# Substitutions in a minibinder against a ChrR-like cupin protein

The target was a ChrR-like cupin domain-containing protein from Bacteroidota.

Target sequence: MTSVTVKESSSQTWEQVSEGVTRTSLRAEPGEKRVLIKIEAGRTYPQHSHATPDEVFVVAGTYCDPGVENGREFPAGAYLYYPPGSEHRASSPAGSEGCTILVWNSGK

Starting binder sequence: NLLARRRYSRRELERLAERFLRRVVRDYRDGRISERELERRVDEFEEEYGDEMVNVMIRVAREMMERERDPSYAPAFEIILAVT

This is the structural model for those sequences.
């Protein structure tokens, strides 16, 4: 039987990736990896690069990446596409309220 | 393949994750696999067991890294935490 998967961020188990950065998985199936990430003000997700593209949607708060438009601040509703091989320095500015982002890739 | 349809307890997932992590961090430290191969193996492992494993991997990897006294393993754990 096929059913809709429902998850609420308040009911998720959030795991700490690094100081001030937590993450929870929404979906992990072949070709479908979807995560929510919370970044406290002044913190940066561990730097890495991927062979596949990442897409970022700002769900809440203020997002930035020093390598993107000279650290421009993005509010909720912003969408960013990170092409294959690009560096990700997902952050929230010091002095902000932090941010929550939805991150996904389709595996290709 | 049956895309990890069996339900696993949290404790079973933690045991599976620790065994997997012990193997891949050693393989990476010893130069037997590249960073790209490490990332690929992590992705495949998590896809096999689903999103509960993704969360468990983060916790177990952090716990193993915090307890690890040999600094040569740190790069592998850092990669795993960045990509899981």
């Amino acid at each position: 039987m096929t059913s809709v998967t429902v998850k609420e961020s308040s009911s998720q188990t959030w795991e700490q990736v690094s100081e001030g950065v937590t993450r929870t998985s929404l979906r992990a199936e072949p070709g479908e990896k979807r995560v929510l990430i919370k970044i406290e003000a002044g913190r940066t997700y561990p730097q890495h690069s991927h062979a596949t593209p990442d897409e970022v949607f700002v769900v809440a708060g203020t997002y930035c990446d020093p390598g993107v438009e000279n650290g421009r601040e993005f509010p909720a509703g912003a969408y960013l596409y990170y092409p294959p091989g690009s560096e990700h320095r997902a952050s929230s500015p010091a002095g902000s309220e932090g941010c929550t982002i939805l991150v996904w890739n389709s595996g290709k | 393949n049956l895309l990890a349809r069996r339900r696993y307890s949290r404790r079973e997932l933690e045991r599976l994750a620790e065994r997997f992590l012990r193997r891949v961090v050693r393989d990476y430290r010893d130069g037997r696999i590249s960073e790209r191969e490490l990332e690929r193996r992590v992705d495949e492992f998590e896809e096999e067991y689903g999103d509960e494993m993704v969360n468990v991997m983060i916790r177990v990897a952090r716990e193993m890294m915090e307890r690890e006294r040999d600094p040569s393993y740190a790069p592998a754990f850092e990669i795993i935490l960045a990509v899981t």

All structures and binding effects described here were computed, and would need confirmation by experiment.

## N55→E

The starting design was the first template, the best design so far against which a candidate was compared. The substitution N55→E, in helix 3, replaced an amide hydrogen-bonded to the backbone of target S25. Engagement with the target was predicted to be impaired. No reliable pose emerged, but a longer side chain unable to donate a hydrogen bond may have suited this strand poorly.

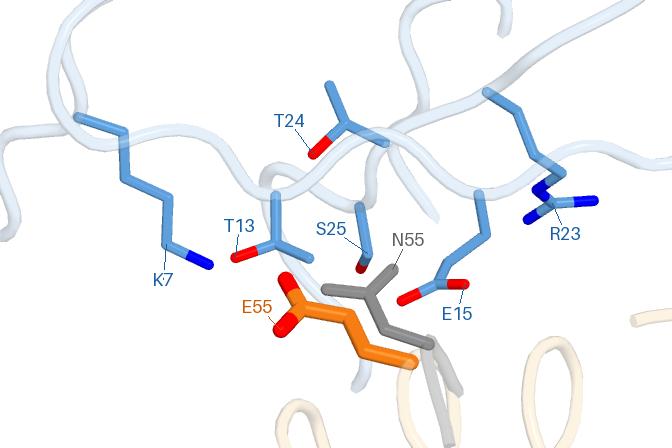
Binder N55→E near target E15, R23 and S25, with the old side chain gray, the new one orange and target residues blue. Here and below, any dashes link polar atoms that lie close in one sampled model; some don't hold up in repeat predictions, and the text doesn't count them.

## E46→Y

In helix 2, E46→Y replaced a glutamate that formed a salt bridge with target K33. Per the model, it probably lowered affinity. The binder could not be placed with confidence, although losing the charge pair was a plausible cost.

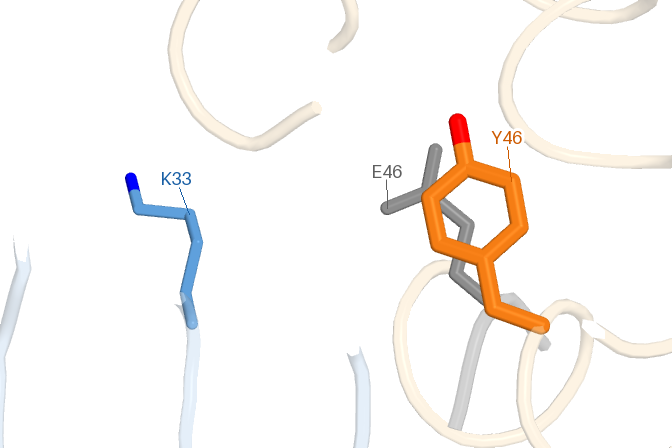
Binder E46→Y beside target K33.

## R62→K

The substitution R62→K changed a helix 3 arginine that lay against target Q16 and V17 and hydrogen-bonded to their backbones. With it, the binder ranked above the template in predicted binding and took its place. K62 kept only the bond to Q16, while binder E47 gained contacts with target G31 and K33, and the binder's tail lost backbone bonds. The benefit may have come from this wider rearrangement.

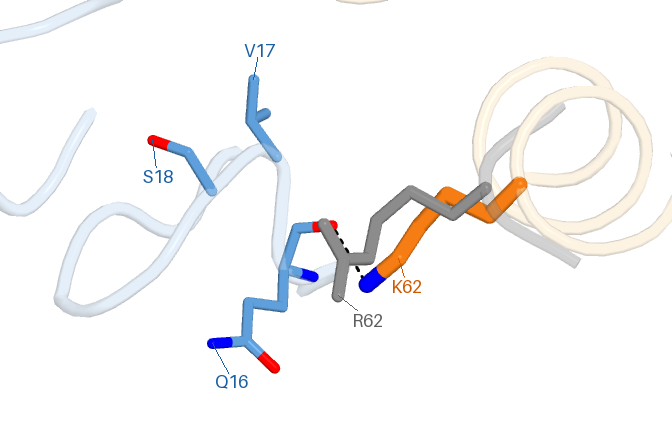
Binder R62→K beside target Q16, V17 and S18.

## E39→D, K62→L and A82→I

This candidate combined E39→D, K62→L and A82→I. E39, in helix 2, had grazed target H48 to H50, and K62 had bonded to target Q16. A82, in helix 4, had rested against target P46 and H48, its backbone bonded to Y45. Modelled binding appeared greatly diminished. Isoleucine may have crowded the target loop, but no dependable pose was obtained and no single substitution could be blamed.

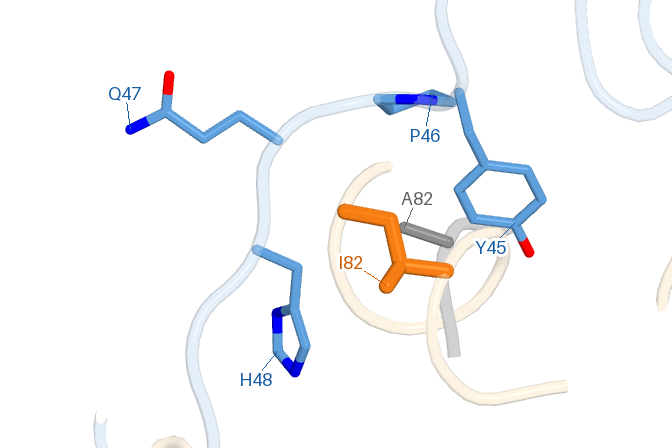
Binder A82→I beside target Y45, P46 and H48.

## E47→Q

In helix 2, E47→Q neutralized a residue that touched target E29, P30 and K33 and bonded to the backbone of G31. The model indicated a weaker interface. Q47 retained only the contact with E29, suggesting that the carboxylate had helped seat the side chain along this loop.

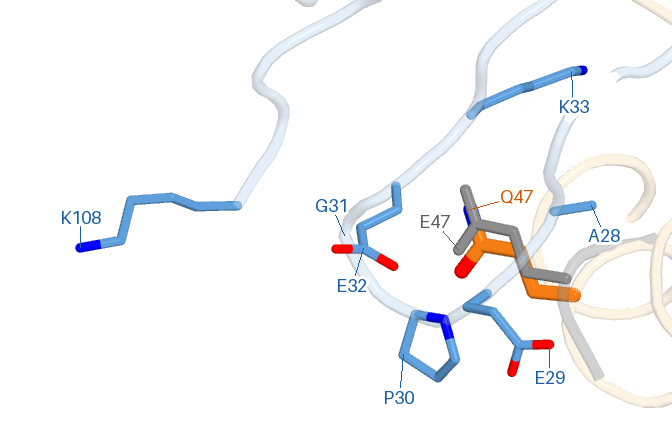
Binder E47→Q near target E29, P30, G31 and K33.

## E39→D, E47→D and L81→S

Here E39→D and E47→D shortened the acids facing target H48 and P30, respectively, while L81→S replaced a helix 4 leucine that brushed target V17, R23 and Y45. Carrying all three, the binder was expected to attach far less firmly. Shorter reach or lost hydrophobic bulk could have contributed, but the pose was uncertain and the effects inseparable.

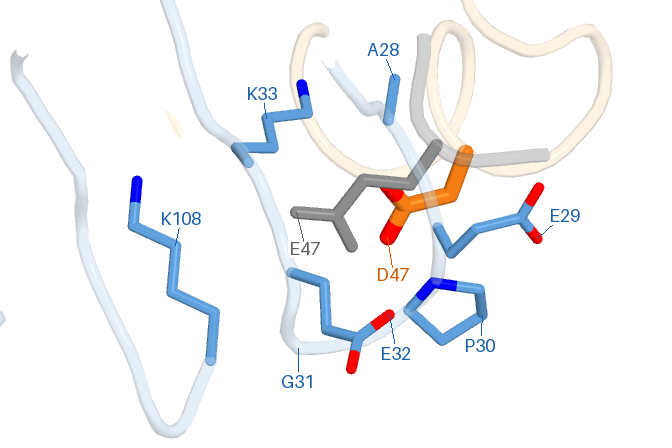
Binder E47→D near target E29, P30, G31 and K33.

## I58→Q

The substitution I58→Q put a flexible amide in helix 3, where isoleucine had lain against target E15 and R23. Engagement was predicted to be severely impaired. No trustworthy pose resulted, though the site may have required a compact side chain branched close to the backbone.

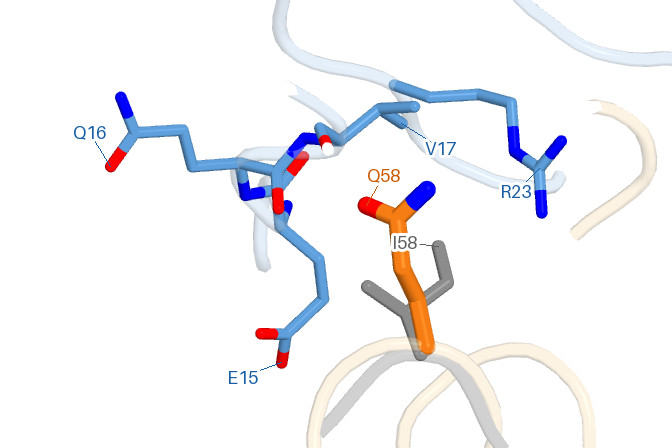
Binder I58→Q, laid onto the earlier design's pose, near target E15, V17 and R23.

## E47→P

With E47→P, proline replaced the helix 2 glutamate that contacted target E29, P30, G31 and K33. According to the model, affinity probably fell. P47 touched only target A28 and E29. Like glutamine, it gave up the charge and the P30 contact, and its ring may also have strained the helix.

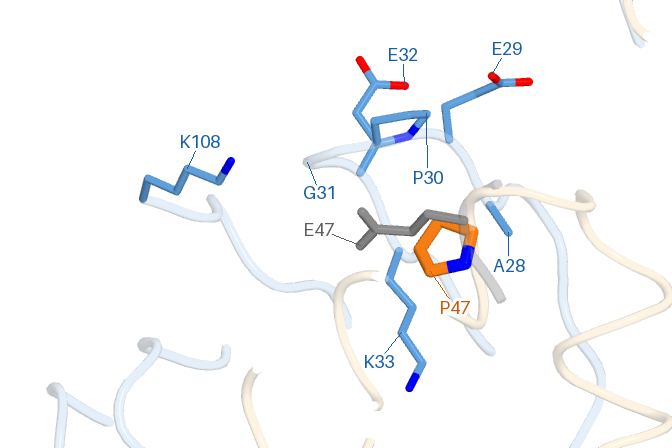
Binder E47→P near target A28, E29 and P30.

## I58→T

The substitution I58→T introduced a hydroxyl where the binder's isoleucine met target E15 and R23. This candidate was predicted to outrank the template as a binder, and was carried forward. T58 still leaned on E15 and now hydrogen-bonded to R23, as did the backbone of binder L81, although binder D51 lost hydrogen bonds. Unlike glutamine, threonine offered polarity in a short, branched shape, which probably suited these charged neighbors.

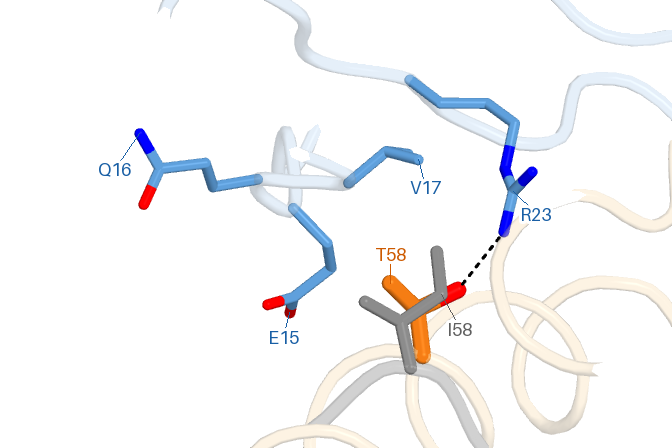
Binder I58→T near target E15, V17 and R23.

## V83→N

In the binder's C-terminal loop, V83→N replaced a valine whose backbone bonded to target R23. In its presence, computed binding appeared enhanced, and the candidate became the template. N83 made the same backbone bond, while binder E47 lost its contacts with target G31 and K33. The contacts did not explain the gain.

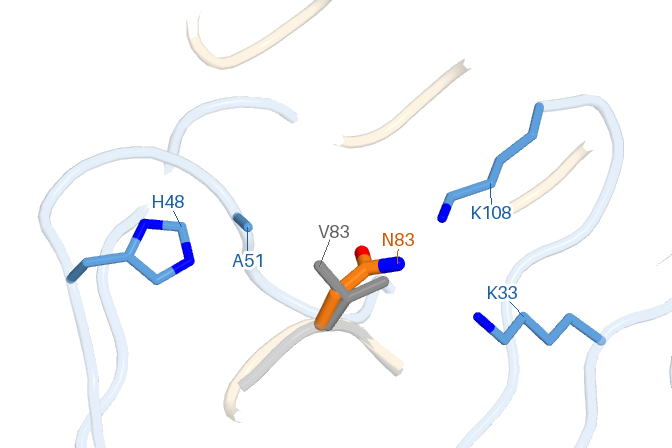
Binder V83→N near target K33 and H48.

## A82→T

The substitution A82→T enlarged the helix 4 alanine that sat against target H48 and bonded through its backbone to Y45. In the model, this weakened the interface. T82 touched target Y45, P46 and H48 and hydrogen-bonded to H48, but the backbone bond to Y45 disappeared. A branched side chain may have displaced the main chain, consistent with the earlier candidate containing I82.

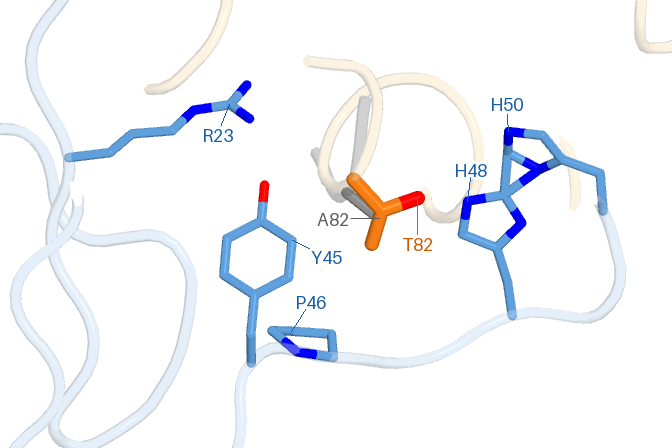
Binder A82→T beside target Y45, P46 and H48.

## D51→A, K62→R and T84→P

This candidate joined D51→A and T84→P with the reversion K62→R. D51, in helix 3, had formed a salt bridge with target K7 and lain along S25 to R27, while K62 had touched target Q16. The terminal T84 had contacted target V35 and Y45, its backbone bonded to K33. The binder was expected to attach more firmly, and all three substitutions entered the template.

A51 fitted against target S25 and R27, R62 regained packing and a hydrogen bond at target V17, and P84 rested on target V35. Since lysine had earlier outperformed arginine, the gain may have arisen at position 51 or 84, but no substitution was isolated.

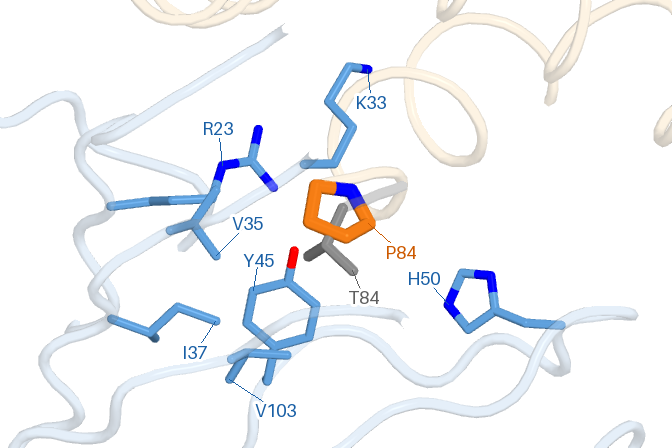
Binder T84→P near target K33, V35 and Y45.

## N1→D, E46→K and A51→Q

The substitutions N1→D, E46→K and A51→Q came together. N1, in the opening loop, had no stable target contact, whereas E46 paired with target K33 and A51 touched target S25 and R27. Predicted engagement was greatly impaired. Q51 hydrogen-bonded to target S25 and A28, but neither D1 nor K46 held a steady contact. Charge reversal near K33 and added bulk at position 51 were both plausible causes.

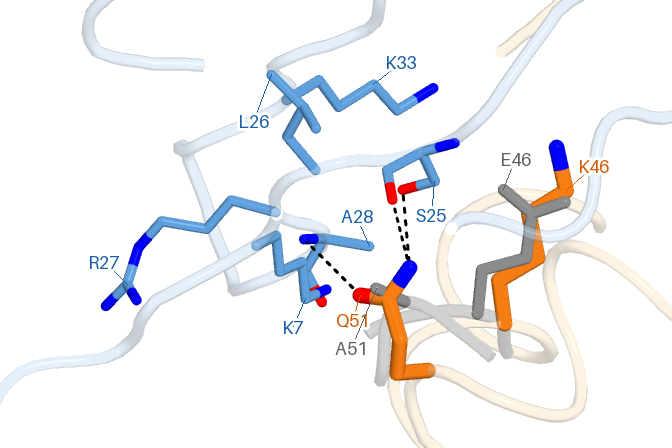
Binder A51→Q and E46→K near target S25, A28 and K33.

## E46→A, A51→H and N83→D

Here E46→A removed the partner of target K33, A51→H enlarged the residue against target S25 and R27, and N83→D charged one that only skimmed target R23 and Y45. Per the model, affinity probably dropped sharply. A46 made no lasting contact, H51 engaged target K7 and R27, and D83 formed a salt bridge with K33 and a backbone bond to R23. These additions apparently could not offset the loss of E46, the bulk of histidine, or both.

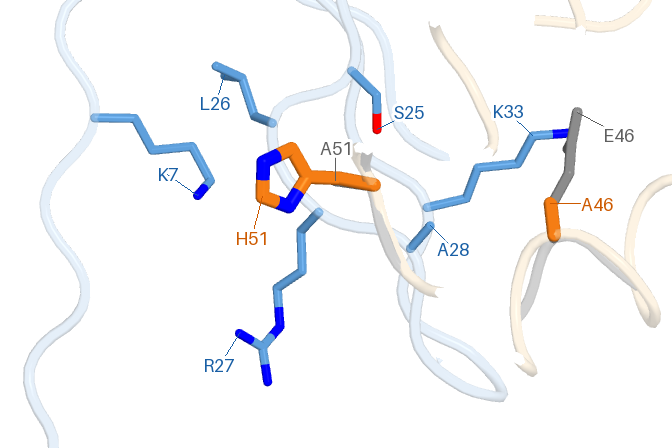
Binder A51→H and E46→A near target K7, R27 and K33.

## V54→T

In helix 3, V54→T exchanged a methyl for a hydroxyl on a residue lying against target S25. The candidate ranked below the template in predicted binding. T54 kept that contact, and the backbone of binder N83 regained its bond to target R23, so lost contacts were not the explanation. Partly burying an unpaired hydroxyl may have been costly.

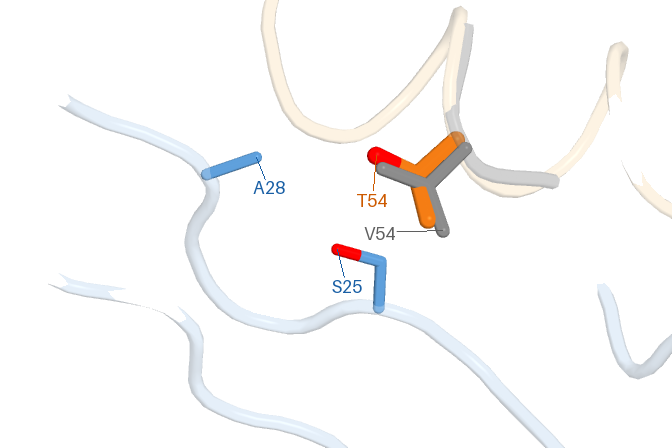
Binder V54→T beside target S25 and A28.

## E39→D, E46→Y and A51→S

This candidate combined E39→D, E46→Y and A51→S. In the template, E39 hydrogen-bonded to target H48, E46 paired with target K33, and A51 met target S25 and R27. Modelled binding appeared essentially unaffected, and the template was retained. D39 and Y46 scarcely reached the target, but S51 hydrogen-bonded to target K7, S25 and the backbone from L26 to A28. Because E46→Y alone had been unfavorable in the starting design, the small serine may have compensated for losses elsewhere.

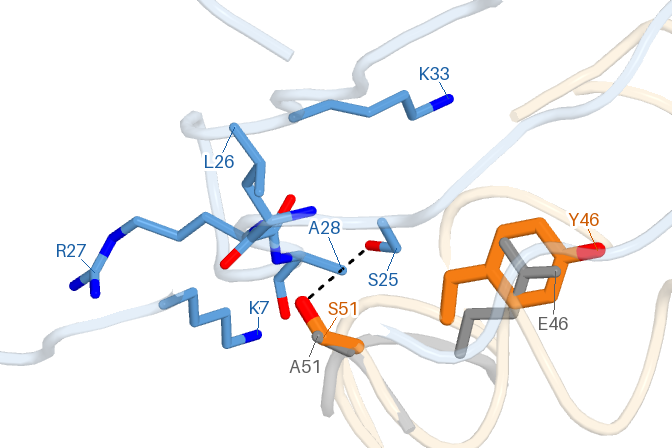
Binder A51→S and E46→Y near target K7, S25 to A28 and K33.

## A51→Y

The substitution A51→Y placed an aromatic ring where the helix 3 alanine touched target S25 and R27. Carrying it, the binder was predicted to attach less firmly. Y51 kept both contacts and also reached target K7. As suspected for glutamine and histidine, its bulk may have hindered the helix's close approach to the strand.

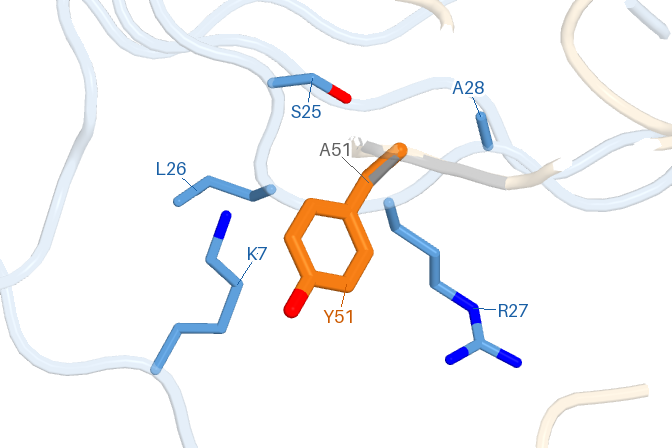
Binder A51→Y beside target K7, S25 and R27.

## The resulting design and the target's preferences

The best design was the template established by D51→A, K62→R and T84→P. It differed from the start by D51→A, I58→T, V83→N and T84→P, position 62 having returned to arginine. It ranked far above the starting design in predicted binding, with a confidently modelled interface.

Final binder sequence: NLLARRRYSRRELERLAERFLRRVVRDYRDGRISERELERRVDEFEEEYGAEMVNVMTRVAREMMERERDPSYAPAFEIILANP

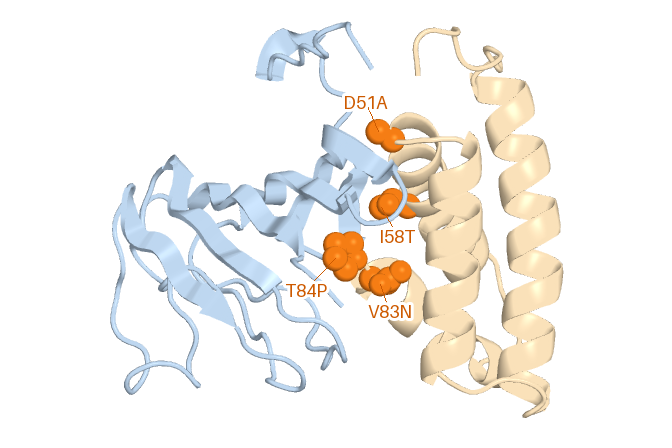
The final complex, with the target pale blue, the binder pale orange and side chains that differ from the start as orange spheres.

The predictions favored a close fit between binder helix 3 and the target strands bearing E15 to V17 and R23 to R27. This meant a small residue at 51 (alanine, or possibly serine), nonpolar valine at 54, asparagine at 55 to bond with the backbone of target S25, and compact threonine at 58 to bond with target R23. Position 62 accommodated either arginine or lysine.

In helix 2, the predictions favored glutamate at 46, opposite target K33, and at 47, against target E29 and P30. Near the binder's C-terminus they favored alanine at 82, preserving the backbone bond to target Y45, and asparagine over valine at 83, while proline at 84 was supported only in combination. They argued against bulk at 51, threonine at 54, glutamate at 55, a long amide at 58, branching at 82 and uncompensated loss of the acid at 46 or 47, even where a substitution added contacts.